# Nanobody design against a gammaproteobacterial histidine kinase

Target, a histidine kinase from Gammaproteobacteria (possibly a single domain): MSEHQHIDHDALAELRDVMEDEFVILVNTFLQDADDRLEQLRAGAASEDAEEVRKMAHSFKGSCINIGAPELAERCRTAEQRGRYGDLSDIHDCISAIEAELGAVRQELAHFRDG

Starting nanobody, numbered sequentially along the chain: QVQLQESGGGLVQPGGSLRLSCAASGSISDINSMGWYRQVPGKERELVATISSGGSTRFADSARGRFTISRGNAKNTVYLQMNNLKPEDTAVYYCWSVRLSGGISLTWGQGTQVTVSS

Modelled complex:
Amino acid sequence: MSEHQHIDHDALAELRDVMEDEFVILVNTFLQDADDRLEQLRAGAASEDAEEVRKMAHSFKGSCINIGAPELAERCRTAEQRGRYGDLSDIHDCISAIEAELGAVRQELAHFRDG
Amino acid sequence: QVQLQESGGGLVQPGGSLRLSCAASGSISDINSMGWYRQVPGKERELVATISSGGSTRFADSARGRFTISRGNAKNTVYLQMNNLKPEDTAVYYCWSVRLSGGISLTWGQGTQVTVSS
């Protein structure tokens, strides 16, 4: 049916082996941070602050790469590019795409954390 | 590298209050979240509260409504205000921090003892 392209299972398994019982803290921190980043992106978009959008998207992208969420990272990269070039005409679509992928990532990370 | 130092623990009667502090130093600009865990001897550590760099907070059910967590203006100190303390709150309280975007790391403080006893 569907593939596990939302998260990198091999990278997460390695991280879990290294961190042991601290892995749950890491996943919960990522998910909380991601919710905050999404709201910061919305605020930057609403105020038409392209530099704020760029900075938040860049940092969020870094967190996604490090946790093993490559599709979410790509969607953050798109928002970062919009902020970098100062063209926010489709930024709400970019943010919606980030929100949707975060939902899928949350479900898969929760399952991985609990398994 | 981040270093964490807790303070503010002590002995308090049931119903009393304590305020824990955790000072972060070192490479603190990339910290994504800080918070508090506690450990009763012979048991696993349990979450108490977290605060993200964006200011959002989360609490364990046992702490909700009685504890608050906040950051100082420079975001290098985290406070846990504990009110209406109960004997079951007796534990070693550990501060922790997590960095995500600049490379993953998790740091623990040395812990501070909180004892709630009549």
């Amino acid at each position: 049916m569907s593939e596990h392209q939302h998260i990198d299972h091999d990278a997460l398994a390695e991280l879990r082996d290294v961190m042991e019982d601290e892995f749950v803290i890491l996943v919960n921190t990522f998910l909380q941070d991601a919710d905050d980043r999404l709201e910061q992106l919305r605020a930057g978009a609403a105020s038409e602050d392209a530099e704020e959008v760029r900075k938040m998207a860049h940092s969020f992208k870094g967190s996604c790469i490090n946790i093993g969420a490559p599709e979410l990272a790509e969607r953050c990269r798109t928002a970062e590019q919009r902020g970098r070039y100062g063209d926010l005409s489709d930024i709400h679509d970019c943010i919606s795409a980030i929100e949707a992928e975060l939902g899928a990532v949350r479900q898969e990370l929760a399952h991985f954390r609990d398994g | 590298q981040v270093q964490l130092q807790e303070s503010g623990g002590g002995l308090v009667q049931p119903g009393g209050s304590l305020r824990l502090s955790c000072a972060a130093s070192g490479s603190i600009s990339d910290i994504n979240s800080m918070g508090w865990y506690r450990q009763v001897p012979g048991k696993e550590r349990e979450l108490v509260a977290t605060i993200s760099s964006g200011g959002s907070t989360r609490f364990a059910d046992s702490a909700r409504g009685r504890f608050t967590i906040s950051r100082g203006n420079a975001k290098n100190t985290v406070y846990l205000q504990m009110n209406n303390l109960k004997p079951e709150d007796t534990a070693v309280y550990y501060c922790w921090s997590v960095r995500l975007s600049g490379g993953i790391s998790l740091t623990w403080g040395q812990g501070t003892q909180v004892t709630v006893s009549s």

All structures and effects on binding here are estimates from a structure prediction model, not measurements.

## Step 1: Ser53Phe + Leu100Ile

This pair was expected to enhance affinity and became the current lead. In CDR3, Ile100 kept leucine's contacts with target Leu26, Thr29, Phe30, Ser63 and Asn66 but left Asp33, a poor partner for hydrocarbon. Binder Ile104 also reached target Met19. Phe53 in CDR2 found no stable partner, so a better CDR3 fit was a plausible but unisolated cause.

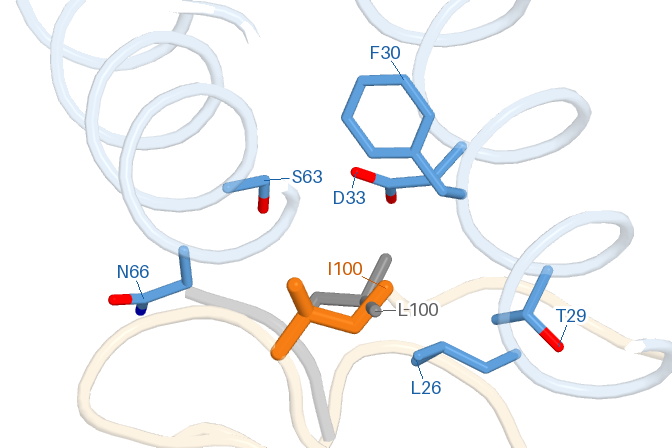
Leu100Ile near target Leu26, Thr29, Phe30 and Asp33, with the old side chain gray, the new one orange and target residues blue. Each close-up shows one of several predicted models, with close polar atoms joined by dashes; the discussion ignores those that don't recur across predictions.

## Step 2: Ser52Glu + Arg58Asn + Val98Leu + Leu106Lys

These replacements left predicted affinity about level and were not kept. In CDR3, Leu98 added target Leu26, while Lys106 gave up Ile25 but formed a salt bridge with Glu22. In CDR2, Glu52 moved its hydrogen bond from target Asp36 to Thr29, and Asn58 hydrogen-bonded to Gln32. Gains and losses may have cancelled.

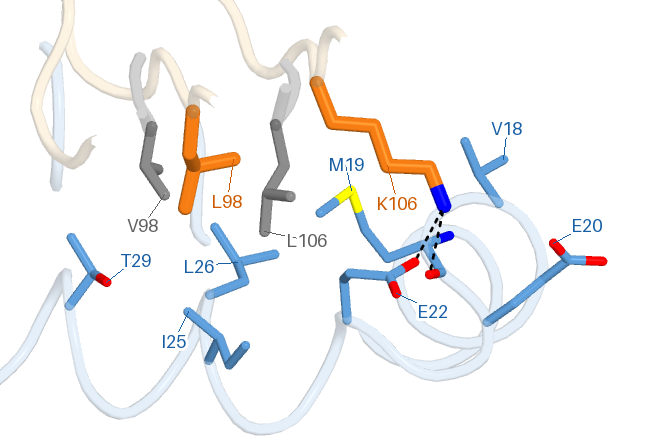
Leu106Lys and Val98Leu beside target Met19, Glu22, Ile25, Leu26 and Thr29.

## Step 3: Ser56Arg

Ser56Arg made no real difference by the score, and the current lead stood. Serine's hydrogen bond to target Asp36 gave way to salt bridges with Asp36 and Glu39. The charges matched, but the cost of desolvating and ordering a long side chain may have offset the benefit.

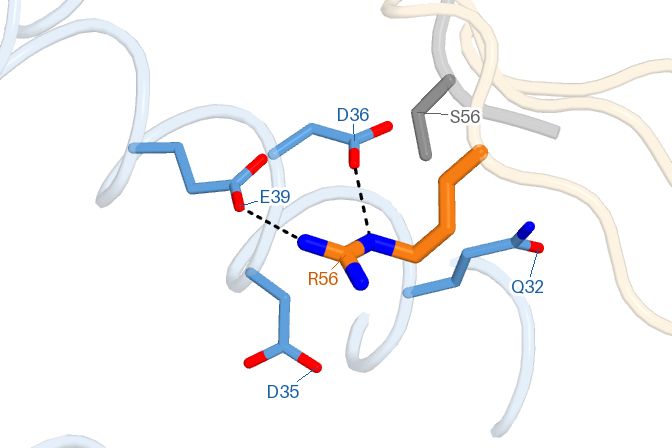
Ser56Arg beside target Gln32, Asp36 and Glu39.

## Step 4: Gly54Glu + Ser56Arg + Ser101Gly + Leu106Phe

The variant was predicted to bind more weakly and was dropped. Glu54 placed a negative charge near target Asp36, and Gly101 lost serine's hydrogen bonds to Ser59 and Ser63. Phe106 reached target Met19, while binder Ile104 lost both Met19 and Leu15. Any of these could have mattered, whereas Arg56 alone had been neutral.

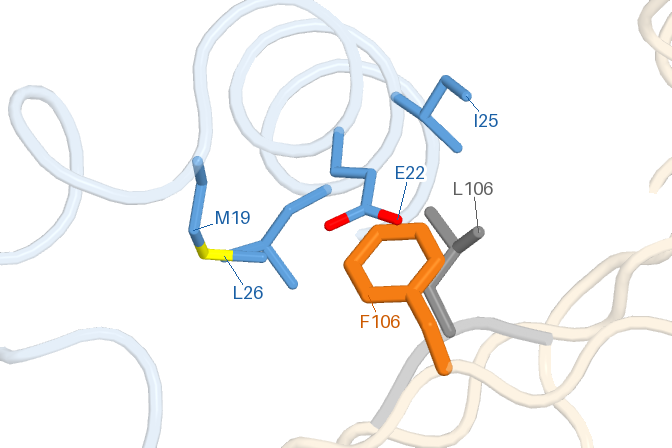
Leu106Phe beside target Met19, Glu22, Ile25 and Leu26.

## Step 5: Ile31Met + Ser101His

A predicted gain made this pair part of the current lead. His101 kept the hydrogen bond to the backbone of target Ser59 and, in place of the bond to Ser63, rested against His58 and Ser59. Position 31 in CDR1 had no lasting contact before or after, so the broad, polar histidine ring was the likelier contributor.

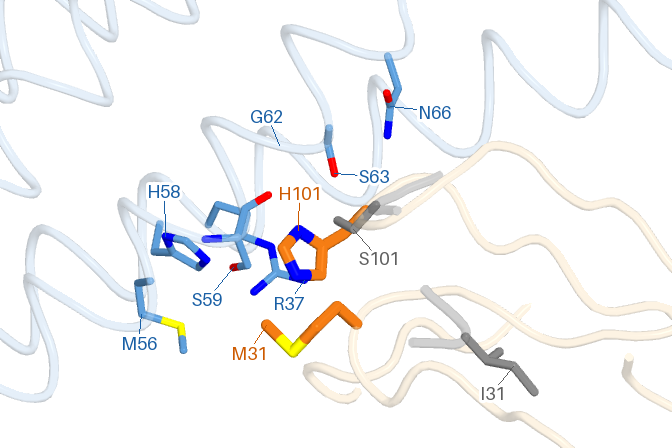
Ser101His and Ile31Met with target His58, Ser59, Gly62 and Ser63.

## Step 6: Met31Asn + Trp96Val + Val98Tyr + Gly103Lys

This set brought a large predicted loss and was discarded. The model could not place the nanobody reliably, leaving no new contacts to interpret. Val98 had sat against target Thr29, where tyrosine may have been too bulky, but the other replacements could also have been responsible.

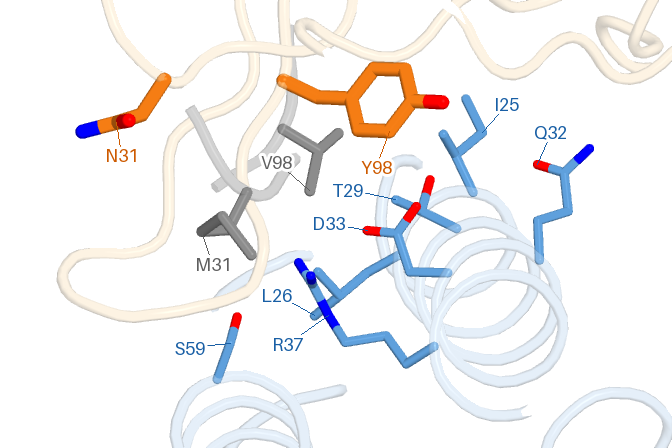
Val98Tyr and Met31Asn with target Ile25, Leu26, Thr29 and Asp33.

## Step 7: Trp96Gln

Trp96Gln was superior by the score and was carried forward. Tryptophan, at the base of CDR3, had leaned on target Ile25, which glutamine only grazed. Binder Leu106 gained target Met19, while His101 lost its bond to Ser59. Removing bulk may have let the loop settle, though the contacts did not clearly explain the gain.

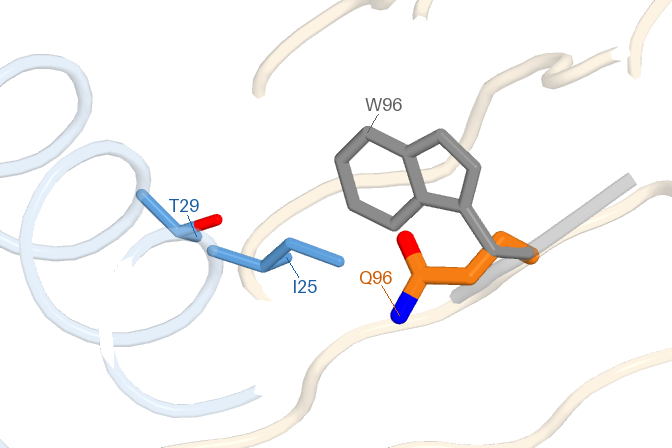
Trp96Gln near target Ile25 and Thr29.

## Step 8: Gly54Ser + Arg58Leu + Ile100Val + Ile104Val

The result was expected to be a far weaker binder and was set aside. No dependable binding mode emerged. Ile100 had covered target Leu26 and Phe30, and Ile104 had covered Leu15, Met19 and Leu26. Shortening both may have underfilled this hydrophobic surface, although CDR2 changed too.

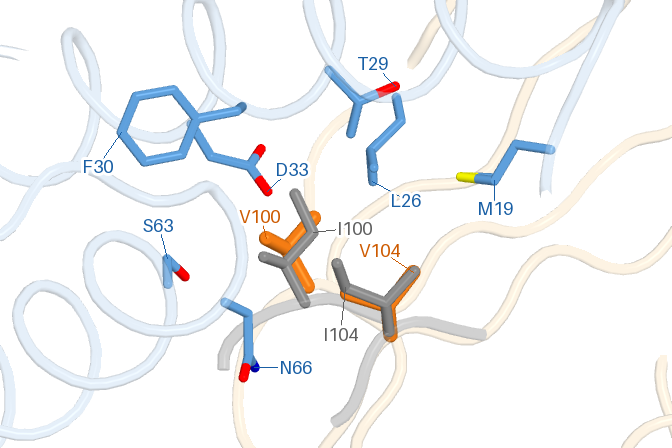
Ile100Val and Ile104Val with target Met19, Leu26, Phe30 and Asn66.

## Step 9: Ser33Leu + Ser52Ala + Thr57Pro + Ile104Thr

These replacements were expected to reduce affinity sharply, so the current lead remained. The modelled complex was again uncertain. Threonine put a smaller, polar side chain where Ile104 had met target Leu15, Met19 and Leu26. Ala52 could not keep serine's hydrogen bond to target Asp36, and Pro57 may have strained CDR2.

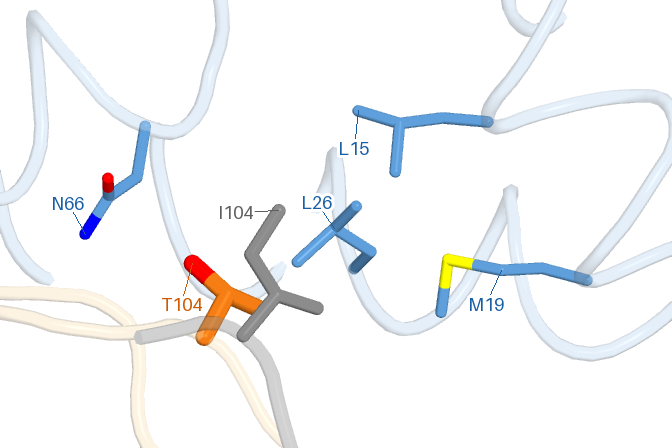
Ile104Thr, laid onto the earlier design's pose, near target Leu15, Met19, Leu26 and Asn66.

## Step 10: Ser52Gly + Ser56Asn + Val98Leu + Gly102Ser

This combination was predicted to bind more tightly and became the current lead. Leu98 spanned target Ile25, Leu26 and Thr29, where valine had reached only Thr29. Gly52 gave up serine's contacts, but Asn56 kept a hydrogen bond to target Asp36 and Phe53 now met Arg37. Ser102 stayed peripheral. Fuller hydrophobic packing plausibly helped, although Leu98 had also appeared in the neutral step 2.

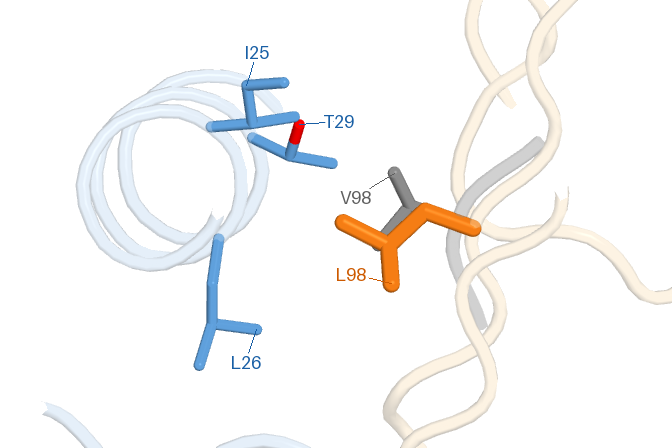
Val98Leu beside target Ile25, Leu26 and Thr29.

## Step 11: Ile100Leu

Restoring leucine gave a predicted loss, so isoleucine stayed. Leu100 retained target Leu26 and Phe30 but lost Thr29. Binder Leu98 also let go of Ile25, and His101 lost its backbone hydrogen bond to Asn66. Since the two residues are isomers, shape probably mattered, with isoleucine's branch near the backbone better supporting the loop.

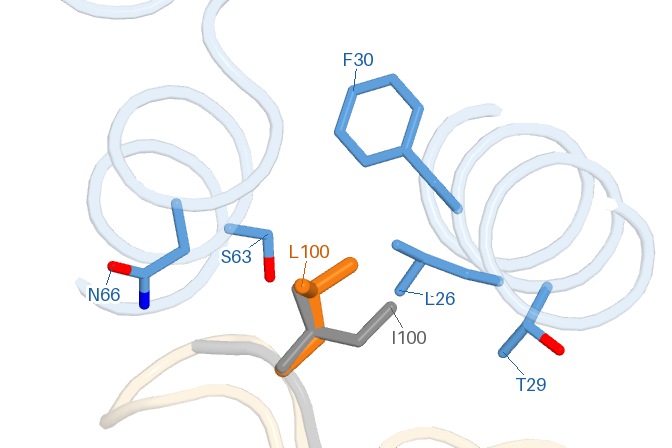
Ile100Leu among target Leu26, Thr29, Phe30, Ser63 and Asn66.

## Step 12: Arg58His + Ser102Arg + Ile104Thr + Leu106Phe

The variant was far inferior by the score and was not retained. It had no trustworthy docked position. Arg58, which had formed a salt bridge with target Asp36, was gone, and Phe106 added bulk where leucine had met Glu22 and Ile25. Thr104 recurred from step 9, again suggesting that the target's hydrophobic patch needed isoleucine.

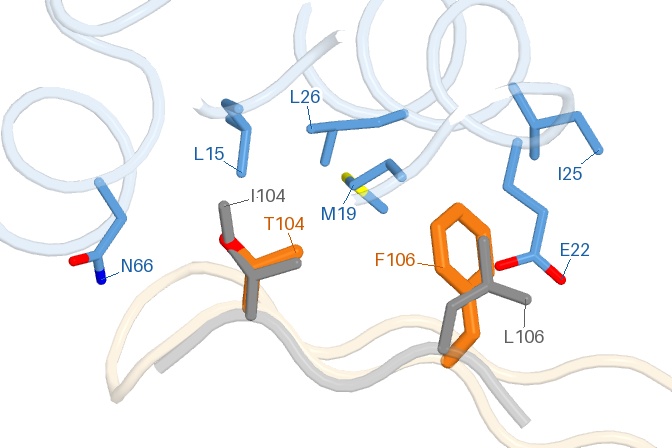
Leu106Phe and Ile104Thr with target Leu15, Met19, Glu22, Ile25 and Leu26.

## Step 13: Ser102Arg

Alone, Ser102Arg left expected affinity essentially unchanged and was not adopted. Both side chains merely brushed target Asn66, suggesting that this CDR3 position faced solvent. Arg102 was therefore unlikely to have caused the loss in step 12 by itself.

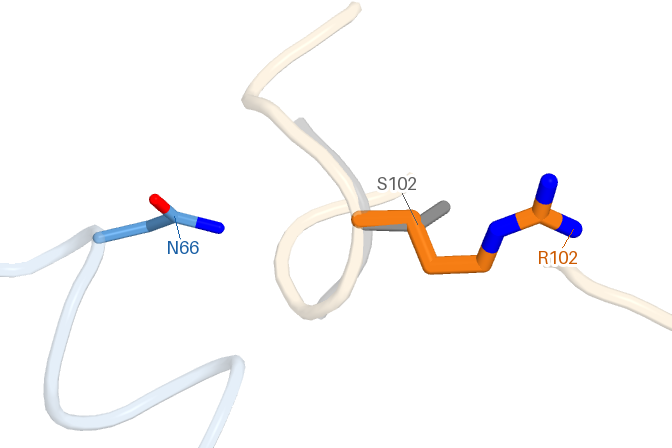
Ser102Arg near target Asn66.

## Step 14: Asn56Ser + Gln96Trp

These reversions were expected to reduce affinity and were rejected. Ser56 hydrogen-bonded to target Gln32 and Asp36, and Trp96 regained Ile25. However, binder Asn32 in CDR1 lost its hydrogen bonds to target Asp33 and Ser63, which new contacts nearby apparently did not offset. The result agreed with step 7 in disfavoring tryptophan, without isolating it.

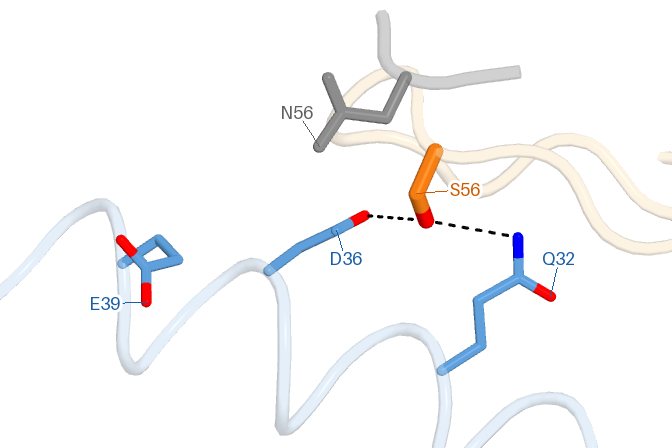
Asn56Ser beside target Gln32, Asp36 and Glu39.

## Step 15: Arg58Ile + Leu98Val

This pair was expected to give a weaker binder, and the current lead held. Ile58 still touched target Gln32 but could not form arginine's salt bridge with Asp36. Val98 kept target Thr29 but fell short of Ile25 and Leu26. Either lost interaction could have explained the decline.

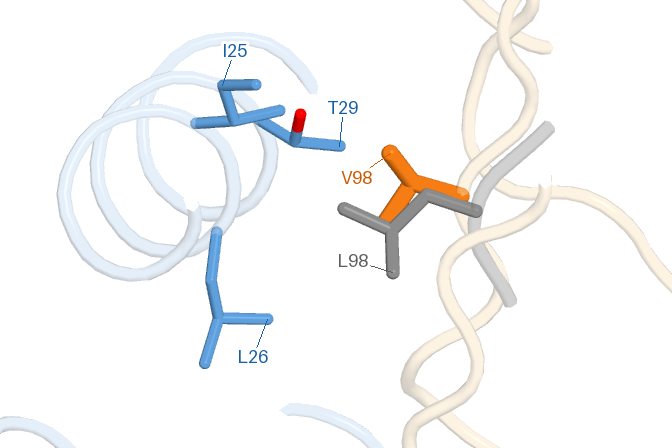
Leu98Val beside target Ile25, Leu26 and Thr29.

## Step 16: Gly54Tyr + Gly103Leu

Replacing these glycines produced a predicted loss, so both were kept. Tyr54 reached target Arg37, Gln40 and Met56, but binder Phe53 lost Arg37, and Leu103 only skimmed Asn66. The added contacts did not explain the outcome, though the loops may have needed glycine's backbone freedom.

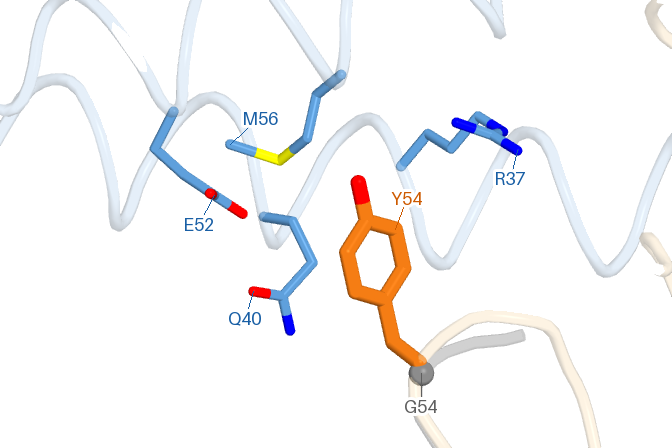
Gly54Tyr near target Arg37, Gln40 and Met56.

## Step 17: Asn32Leu + Thr50Ser + Arg58Tyr + His101Lys

The design was predicted to bind much more weakly and was discarded. Its placement on the target was unreliable. Leucine could not reproduce Asn32's hydrogen bonds to target Asp33 and Ser63, nor tyrosine Arg58's salt bridge. Lysine lacked the ring that His101 had laid against target Ser59, Gly62 and Ser63. These possible causes could not be separated.

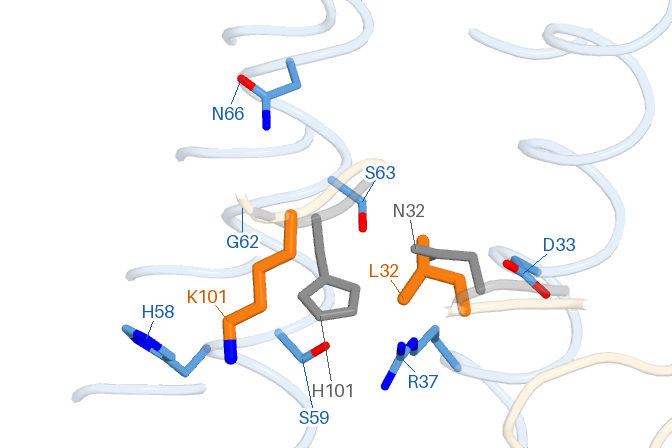
His101Lys and Asn32Leu with target Asp33, Ser59, Gly62 and Ser63.

## Step 18: His101Pro + Gly103Pro

The prolines caused a large predicted loss and were not carried forward. Pro101 made only glancing contacts, losing histidine's packing and its backbone hydrogen bonds to target Ser63 and Asn66. Pro103 made no lasting contact, and binder Asn32 lost Asp33 and Ser63. Proline restricts the backbone and lacks an amide hydrogen, so CDR3 was probably distorted.

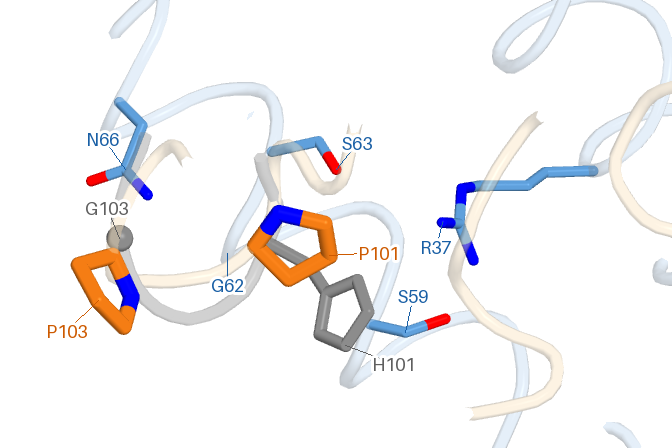
His101Pro and Gly103Pro with target Ser59, Gly62, Ser63 and Asn66.

## The final design and what the target wants

The best design came from step 10 and was far superior to the start by the score, with a confidently modelled interface. It carried Ile31Met + Ser52Gly + Ser53Phe + Ser56Asn + Trp96Gln + Val98Leu + Leu100Ile + Ser101His + Gly102Ser.

Final sequence: QVQLQESGGGLVQPGGSLRLSCAASGSISDMNSMGWYRQVPGKERELVATIGFGGNTRFADSARGRFTISRGNAKNTVYLQMNNLKPEDTAVYYCQSLRIHSGISLTWGQGTQVTVSS

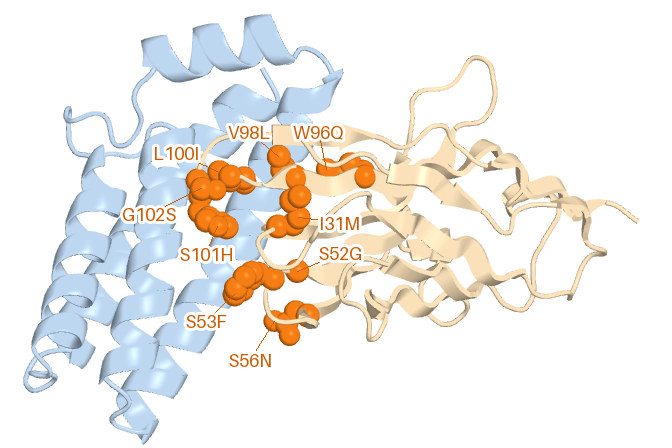
The whole final complex, with the target pale blue, the binder pale orange and side chains that differ from the start as orange spheres.

The predictions favored aliphatic CDR3 side chains over the target's helical patch of Leu15, Met19, Ile25, Leu26, Thr29 and Phe30. Binder Leu98, Ile100, Ile104 and Leu106 covered it, with framework Tyr37 and Trp108 meeting Ile25 and Trp108 also hydrogen-bonding to Glu22. Single replacements supported isoleucine over leucine at 100 and glutamine over tryptophan at 96.

Around that patch, the favored designs supplied polar partners: binder Asn32 for target Asp33 and Ser63, Asn56 and Arg58 for Asp36, and His101 along Ser59, Gly62 and Ser63. The CDR3 backbone bonded to target Asn66. Adding arginine at 56 or 102 brought no predicted benefit.

On the less certain evidence of combined replacements, the predictions favored keeping glycine at 54 and 103. They also favored avoiding negative charge at 54, smaller residues at 104, prolines in the CDR3 tip and hydrophobic replacements for Asn32 or Arg58.